Mutating a nanobody against an NTF2 fold immunity protein

A mostly helical surface that mixes acidic side chains with aromatic and aliphatic ones poses a chemical problem: burying oily groups is favorable, but stripping water from the charges beside them is costly. The target here, an NTF2 fold immunity protein domain-containing protein from Pseudomonadota, presents such a site.

Target sequence: MFAKDVFICFMNEMYEWESYAIDIGLVDNIEKHRKIVKNIFNKYCTSKDRKRGKPNILSASAISNYDLSTQPIYNIEDKDKKLIIYTKQTNKAENNFRYTLILRNGKWLIDKKEISYDDGENWEKSIL

Starting binder, a nanobody of 121 residues: QVQLQESGGGLVQAGGSLRLSCAASGRTFSIPTTGWFRQAPGKEREFVAAIYISIGATNYADSVKGRFTISRDNAKNTVYLQMNSLKPEDTAVYYCAAKSFDVGGLAYVYWGQGTQVTVSS

The two are predicted to dock like this:
């Protein structure tokens, strides 16, 4: 599975999960949601302790953080065993995101997400 | 660019069963979520059931829980609604609808034409 496909699949499955969480409620079904999100992260993300993010801490928004139609990919940097995907929001904030994917044991996995408030000049840690 | 076609409606006695089908064509890869809605004469359209294909989840309205089952045949791009223990109150036009990755937001954006279900006493 190519790195770009891993990224798109992750975003699409998280978007679908967020849609489900909004439809049935997040709080009343929290352990059901944790199982779903953990399965998605196990499929597409590196195994690390994301203390401040999913799947440890769940959140869902009607304006999805995973909706590629409102933050399309605009650049991809390919560096052998590392690939960086850039997206940009189409809203007034126009925040940029970049996602670092790494090749581990023949599998591309999403390792981290970063945000830029200044059109790619400075980057900060962001929650996946 | 997704077309949805319902089938399987008809007349059935109370306590009976029907299976509705929703066949999808076009960019079916881009529709992660398919749902069923119904509208009785003079009433607002109401949610019945939804299936979230990629995450393996379902959602049902309270009025149909335990009686209706939504499922999907991956090979046929078809979503089914198995309706058991039907009641006269289930009489309505049933619509299938789909969400799309290609359209922003979380709304159902594609709709079928509807199929009539009539449950007689």
């Amino acid at each position: 599975m190519f790195a770009k496909d891993v990224f798109i699949c992750f975003m699409n499955e998280m978007y679908e999960w967020e849609s489900y969480a909004i439809d049935i409620g997040l709080v009343d079904n929290i352990e059901k949601h944790r199982k779903i999100v953990k399965n998605i992260f196990n499929k597409y993300c590196t195994s690390k302790d994301r203390k401040r993010g999913k799947p440890n801490i769940l959140s869902a928004s009607a304006i999805s953080n995973y909706d590629l139609s409102t933050q399309p990919i605009y650049n991809i940097e390919d560096k052998d065993k590392k690939l960086i995907i850039y997206t940009k929001q189409t809203n007034k904030a126009e925040n940029n995101f970049r996602y670092t994917l790494i090749l581990r044991n023949g599998k591309w996995l999403i390792d981290k997400k970063e945000i830029s408030y200044d059109d790619g000049e400075n980057w900060e840690k962001s929650i996946l | 660019q997704v077309q949805l076609q319902e089938s399987g409606g008809g007349l059935v006695q109370a306590g009976g069963s029907l299976r509705l089908s929703c066949a999808a064509s076009g960019r079916t890869f881009s529709i992660p979520t398919t749902g069923w809605f119904r509208q009785a004469p003079g009433k607002e359209r109401e949610f019945v059931a939804a299936i979230y294909i990629s995450i393996g989840a379902t959602n049902y309205a309270d009025s149909v829980k335990g009686r209706f089952t939504i499922s999907r045949d991956n090979a046929k791009n078809t979503v089914y609604l198995q309706m058991n223990s039907l009641k006269p109150e289930d009489t309505a036009v049933y619509y299938c609808a789909a969400k799309s990755f290609d359209v922003g937001g979380l709304a159902y954006v594609y709709w079928g034409q509807g199929t009539q279900v009539t449950v007689s006493s």

All structures and binding changes come from a computational model, and none is measured. Numbering runs sequentially along each chain, without an antibody scheme. Each step mutates the parent sequence, the best design so far, within its binding loops, CDR1 to CDR3.

I need a binder at least as good as the parent sequence. Does A57E+F101Q clear that bar? Yes, it is predicted to roughly match it. In CDR2, Glu57 adds a hydrogen bond to target Tyr20 and a salt bridge to target Lys32. In CDR3, Gln101 trades ring packing against target Asn12 and Tyr15 for a backbone hydrogen bond to Ser69. Gains and losses may cancel, and the parent sequence stays.

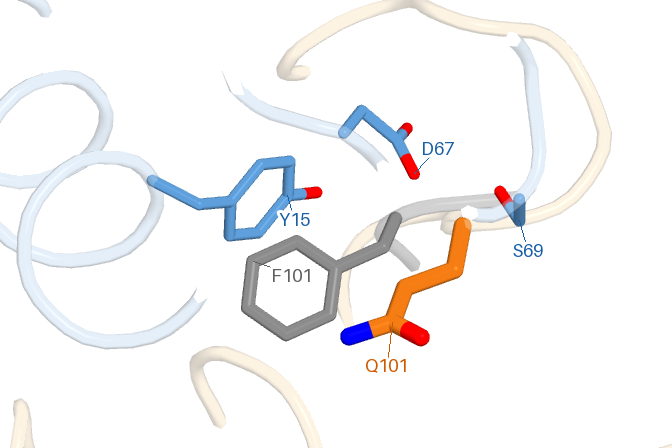
F101Q near target Tyr15, Asp67 and Ser69, with the old binder laid onto the new pose, the old side chain gray, the new orange and target residues blue. Throughout, dashed lines are the polar contacts of just the one model drawn; the description keeps to bonds found in a majority of the models.

What does P32F+F101I do to target engagement? Stronger engagement is predicted. In CDR1, proline touches target Glu16, while Phe32 also covers Tyr15, and neighboring binder Thr33 gains a hydrogen bond to Glu16. Ile101 only grazes the target where phenylalanine packed, so CDR1 is the likelier source of the gain, though neither mutation is isolated. Both carry forward.

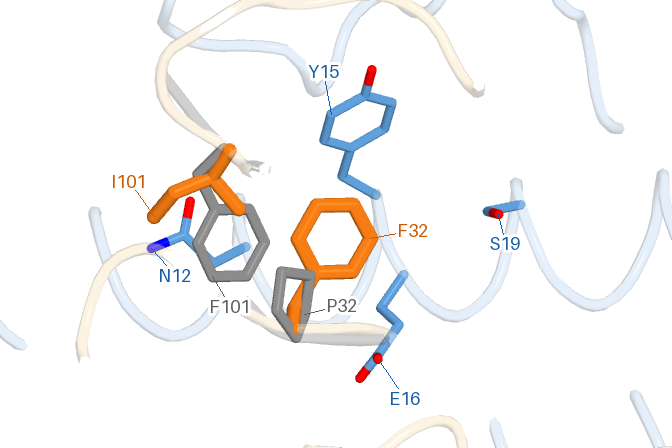
P32F+F101I near target Asn12, Tyr15, Glu16 and Ser19.

Would you keep F32R+K99R or drop it? Keep it; predicted binding improves. Arg32 still lies against target Tyr15, and adds a salt bridge to Glu16 and hydrogen bonds to Ser19 and the Tyr15 backbone. Arg99 retains lysine's salt bridge to target Asp23 but loses its bond to Ser19. Pairing each acid with a positive charge plausibly suits this helix. Both arginines enter the parent sequence.

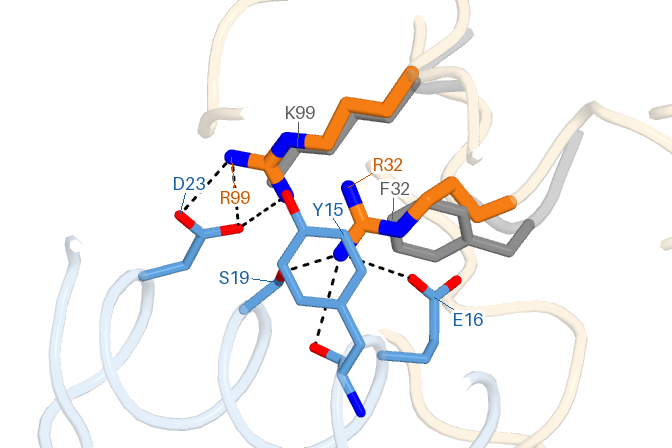
F32R+K99R near target Tyr15, Glu16, Ser19 and Asp23.

Is the effect of R32V+T33D+D102N on affinity positive, negative or null? Strongly negative, by prediction. The model cannot place this variant reliably, so its contacts are unknown. It removes the arginine paired with target Glu16 and puts an acid where binder Thr33 bonded to that same glutamate, which suggests repulsion. The parent sequence stands.

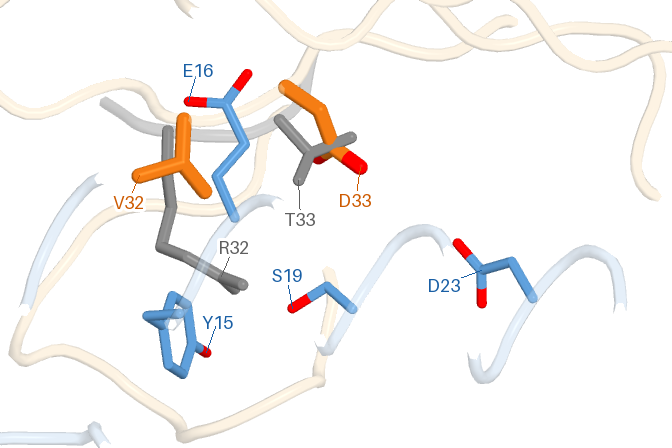
R32V+T33D with target Tyr15, Glu16, Ser19 and Asp23.

Would the binder bind better or worse after A57W+G104H? Much worse, the model predicts. Trp57 reaches beyond target Tyr20 to Lys32 and Ile36, and His104 exchanges glycine's backbone bond to target Ser69 for contacts with Ile63, Asp67 and Thr70. However, binder Arg32 loses its salt bridge to Glu16. The added bulk may unsettle more valuable interactions than it creates.

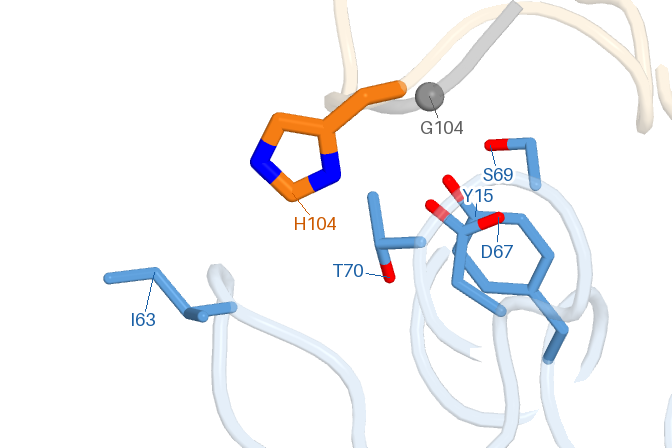
G104H near target Ile63, Asp67, Ser69 and Thr70.

Is I101V+D102N at least as good as the parent sequence? Yes, its predicted binding is about equal. Valine, like isoleucine, only brushes target Asn12, Asp67 and Ser69, and binder residue 102 skims Ser69 with or without its charge. Neither side chain seems to contribute much, and the parent sequence is retained.

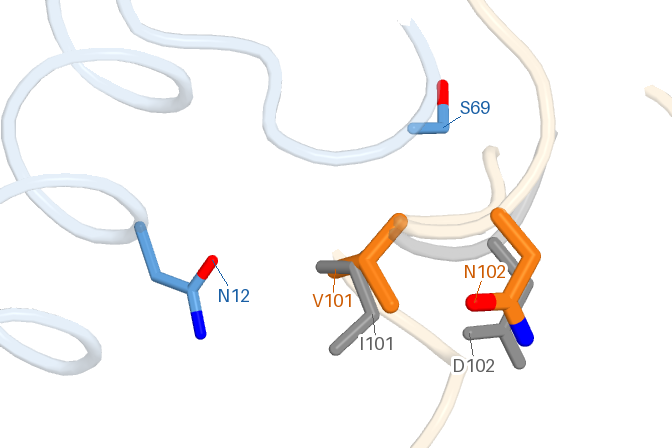
I101V+D102N near target Asn12 and Ser69.

What would you predict for engagement after I55L+D102K? It is expected to weaken. In CDR2, Leu55 keeps isoleucine's contacts with target Glu16, Trp17 and Tyr20 but loses Glu13 and Ile36, while Lys102 stays peripheral. Binder Arg32 also loses its salt bridge. Side-chain branching at 55 may matter, although the charge reversal at 102 could contribute.

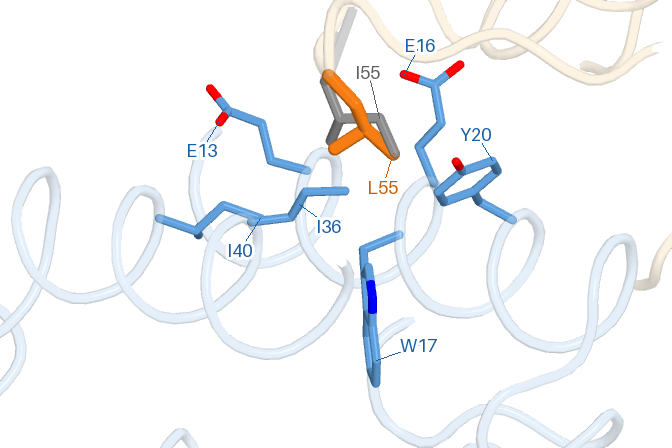
I55L near target Glu13, Glu16, Trp17, Tyr20 and Ile36.

Should R32V+A57P+V103D be kept or dropped? Drop it; modelled binding suffers badly. Val32 rests against target Tyr15 and Glu16 but cannot supply arginine's polar bonds, and binder Thr33 lets go of Glu16 too. Pro57 adds contact with target Ile36, while Asp103 remains at the edge. Covering an acid without a countercharge is one likely cost.

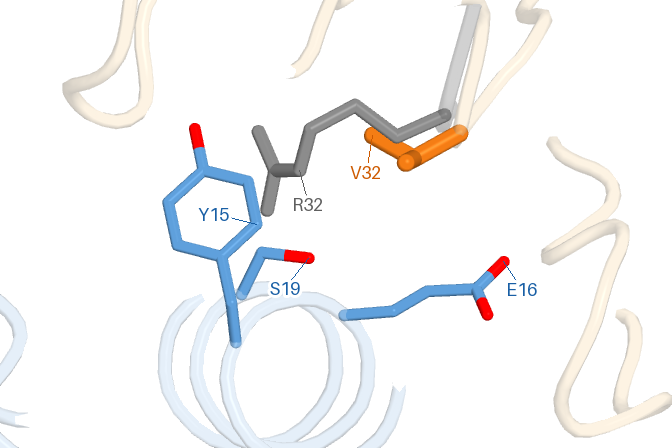
R32V near target Tyr15, Glu16 and Ser19.

Does A57N+I101Q have a positive, negative or null effect on affinity? A large negative one is predicted. Asn57 still meets target Tyr20, and Gln101 is as loosely engaged as isoleucine. Elsewhere, binder Arg32 loses its bond to the target Tyr15 backbone, and binder Ile55 leaves target Ile36. These modest changes do not explain so large a drop.

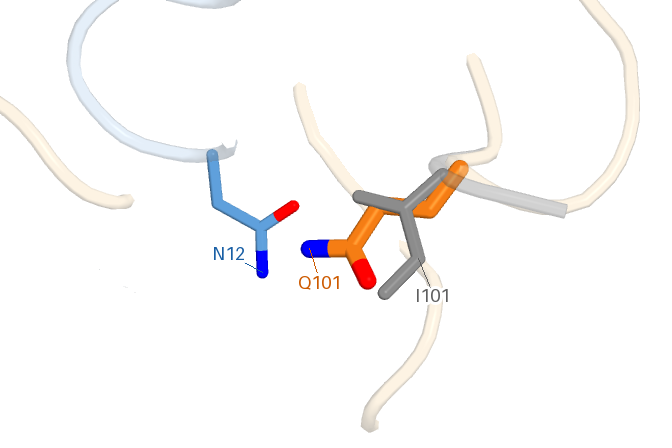
I101Q near target Asn12.

Is binding better or worse after Y52T+G104A? Far worse, as computed. In CDR2, Tyr52 spans target Glu16, Tyr20 and Asp23 and hydrogen-bonds to the last, whereas the short threonine reaches only Glu16. Ala104 loses the backbone bond to target Ser69, and binder Arg32 loses its salt bridge. Either the missing ring or the loss of glycine's flexibility could be responsible.

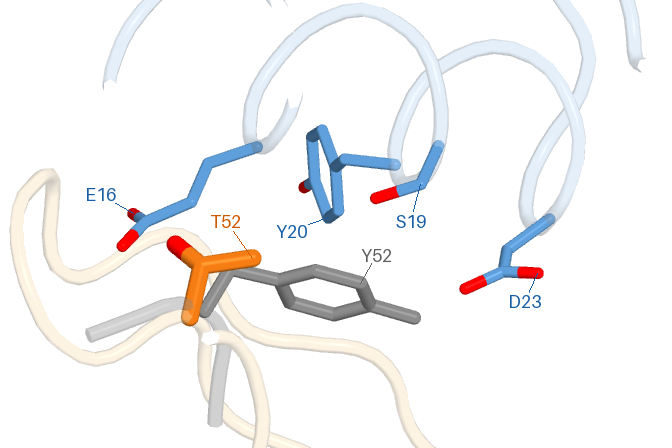
Y52T near target Glu16, Ser19, Tyr20 and Asp23.

Does Y52R+I53Y clear the bar set by the parent sequence? No, it is predicted to fall far short. Arg52 still lies along target Glu16 and Tyr20 and forms a salt bridge with Asp23. Yet Tyr53 loses isoleucine's backbone hydrogen bond to Glu16, and binder Thr33 loses its own. Another charge pair apparently cannot make up for disturbing the bonds around that glutamate.

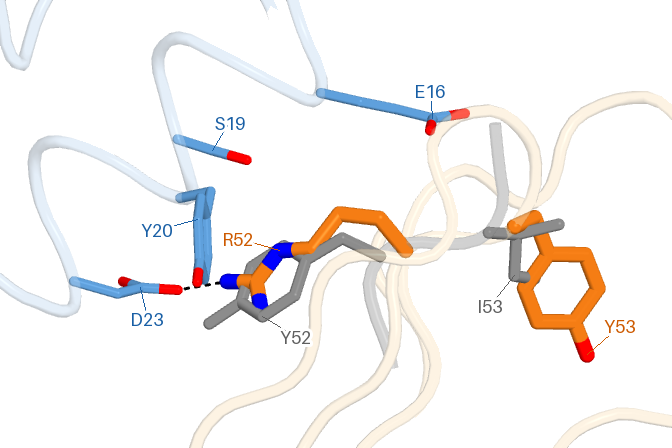
Y52R+I53Y near target Glu16, Ser19, Tyr20 and Asp23.

How does engagement respond to I55N+N59H? Much weaker engagement is predicted. Asn55 offers a hydrogen bond to target Glu16 in place of broad packing that included Trp17, Tyr20 and Ile36. His59 touches target Tyr20 where asparagine touched Ile24. The whole binder shifts, and its Arg32 pairs with target Asp67 instead of Glu16. This suggests that a hydrophobic residue at 55 helps hold the pose.

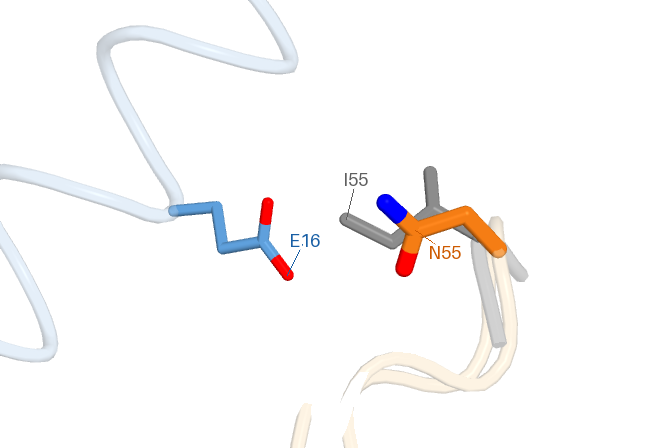
I55N near target Glu16, with the old binder laid onto the new pose.

Would you keep S54H+G104K or drop it? Drop it; predicted binding falls sharply. His54 packs against target Glu13 and Glu16 and bonds to the latter, where serine made little contact. Lys104 touches target Thr70 but gives up the backbone bond to Ser69, and binder Arg32 loses its bonds to Tyr15, Glu16 and Ser19. Replacing Gly104 again accompanies a large loss, though never as a lone mutation.

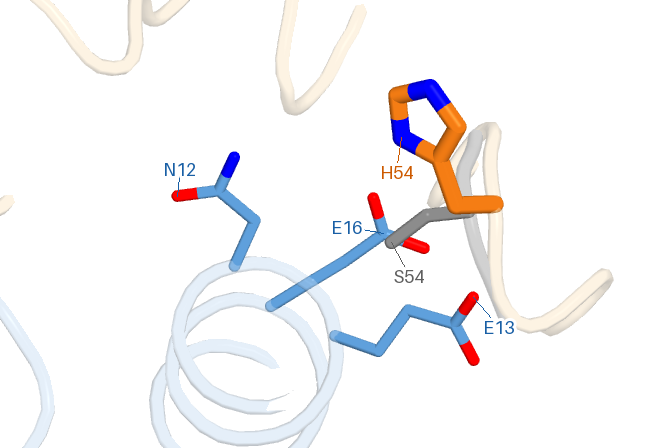
S54H near target Asn12, Glu13 and Glu16.

Is the effect of I53L+I101Y+D102L on affinity positive, negative or null? Positive, the model predicts. Tyr101 settles against target Asn12 and Tyr15, filling space that isoleucine left open. Leu53 preserves the backbone bond to target Glu16, and Leu102 remains marginal. Binder Arg32 keeps its salt bridge, although Gly104 loses its bond to target Ser69. The ring is a plausible contributor, but the mutations are tested together, and all three join the parent sequence.

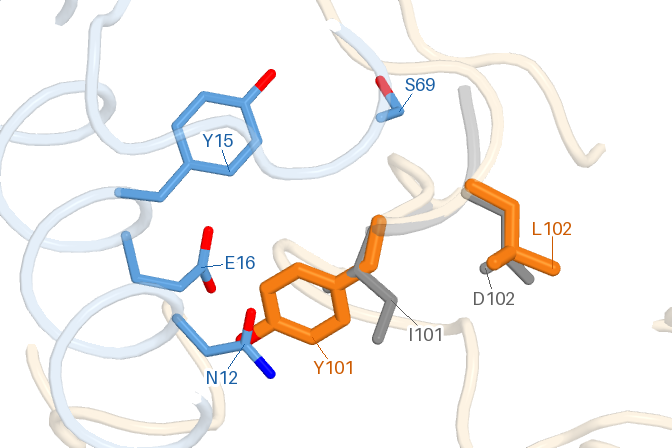
I101Y+D102L near target Asn12, Tyr15, Glu16 and Ser69.

Would the binder do better or worse with R32H+N59Y+Y101L? Its computed binding is much worse. Tyr59 maintains the contact with target Ile24, and Leu101 those with Asn12 and Tyr15. His32, shorter than arginine and mostly uncharged, merely leans on target Glu16. The vanished salt bridge and hydrogen bonds are the likeliest explanation.

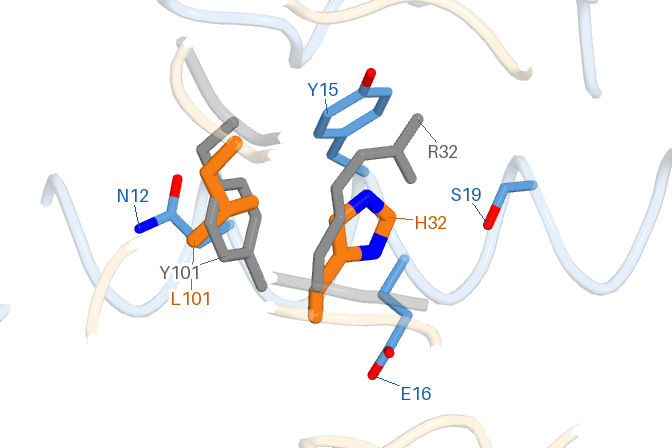
R32H+Y101L near target Asn12, Tyr15, Glu16 and Ser19.

Can R99K+L106F at least match the parent sequence? No, predicted binding falls far below it. Lys99 hardly reaches target Asp23, with which arginine formed a salt bridge. Phe106 keeps leucine's contacts with target Ile22 and Ala62 but loses Ser19. Since lysine does bridge to Asp23 in the starting binder, its reach seems to depend on its surroundings, perhaps including the bulkier residue at 106.

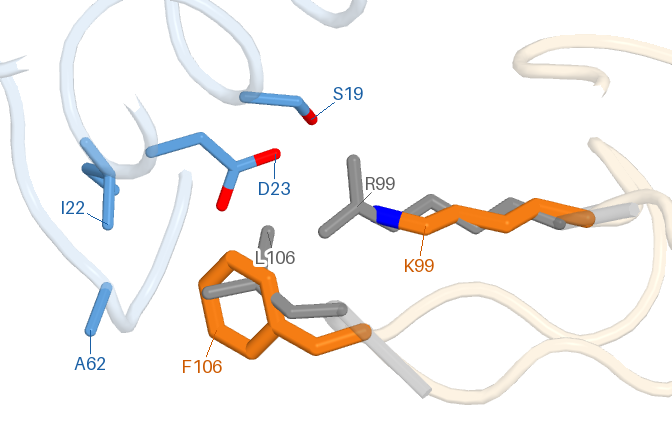
R99K+L106F near target Ser19, Ile22, Asp23 and Ala62.

What is the consequence of Y101V+L106G for engagement? Weaker engagement is expected. Val101 gives up the ring's packing against target Asn12 and Tyr15, and Gly106 has no side chain to cover Ser19, Ile22 and Ala62. Binder Gly104 regains its bond to target Ser69, which apparently does not offset the lost packing.

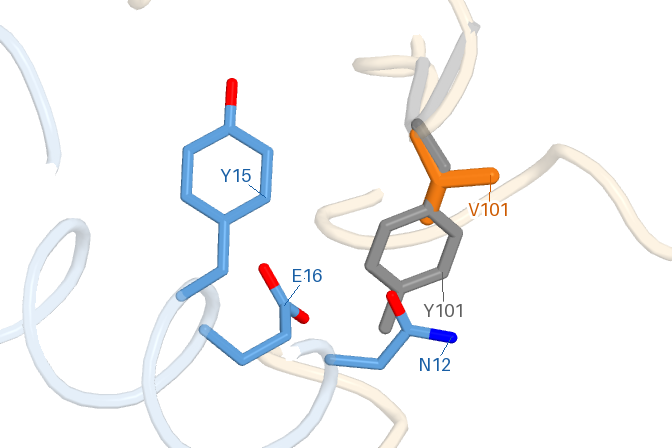
Y101V near target Asn12, Tyr15 and Glu16.

Is R32D+V103A one to keep or to drop? Drop it; modelled binding suffers greatly. Asp32 puts a negative charge beside target Glu16, where arginine formed a salt bridge, and lacks the hydrogen bonds to Tyr15 and Ser19. Binder residue 103 scarcely meets target Ser69 in either form, so charge reversal is the probable cause.

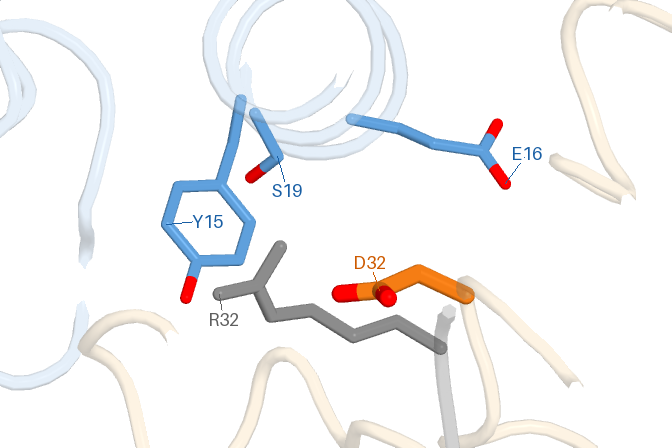
R32D near target Tyr15, Glu16 and Ser19.

The best design overall carries P32R+I53L+K99R+F101Y+D102L relative to the start. It is predicted to bind far better than the starting nanobody, through a confidently modelled interface.

Final sequence: QVQLQESGGGLVQAGGSLRLSCAASGRTFSIRTTGWFRQAPGKEREFVAAIYLSIGATNYADSVKGRFTISRDNAKNTVYLQMNSLKPEDTAVYYCAARSYLVGGLAYVYWGQGTQVTVSS

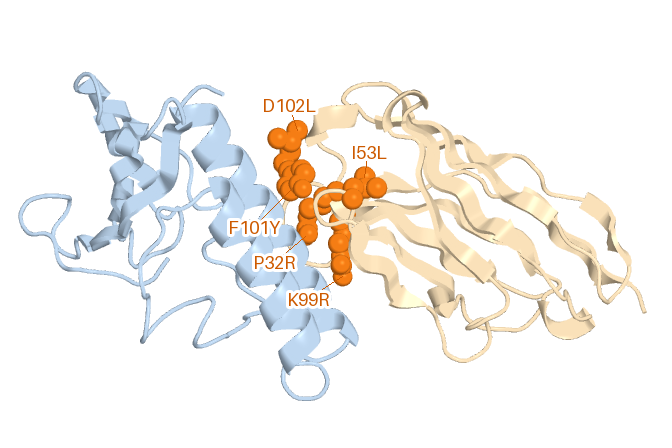
The final complex, with the target pale blue, the binder pale orange and side chains that differ from the start as orange spheres.

The predictions favor a binder that pairs the target's acids with positive charges and packs the surface around them. Arginine at binder position 32 meets target Glu16 while bonding to Tyr15 and Ser19, and binder Thr33 and the backbone at 53 give Glu16 further partners. Arginine at 99 and tyrosine at 52 attend to target Asp23. Around this polar core, the favored residues are isoleucine at 55 against target Trp17, tyrosine at 101 against Asn12 and Tyr15, and leucine at 106 against Ile22 and Ala62. Small residues, alanine at 57 and glycine at 104, appear safest, while position 102 makes little contact and seems tolerant.

The predictions disfavor an acidic or shorter neutral residue at 32, a polar one at 55, and loss of the ring at 52 or the leucine at 106. Because every step combines mutations, these preferences are inferences. The recurring thing to avoid is a new contact that comes at the expense of the bonds around target Glu16.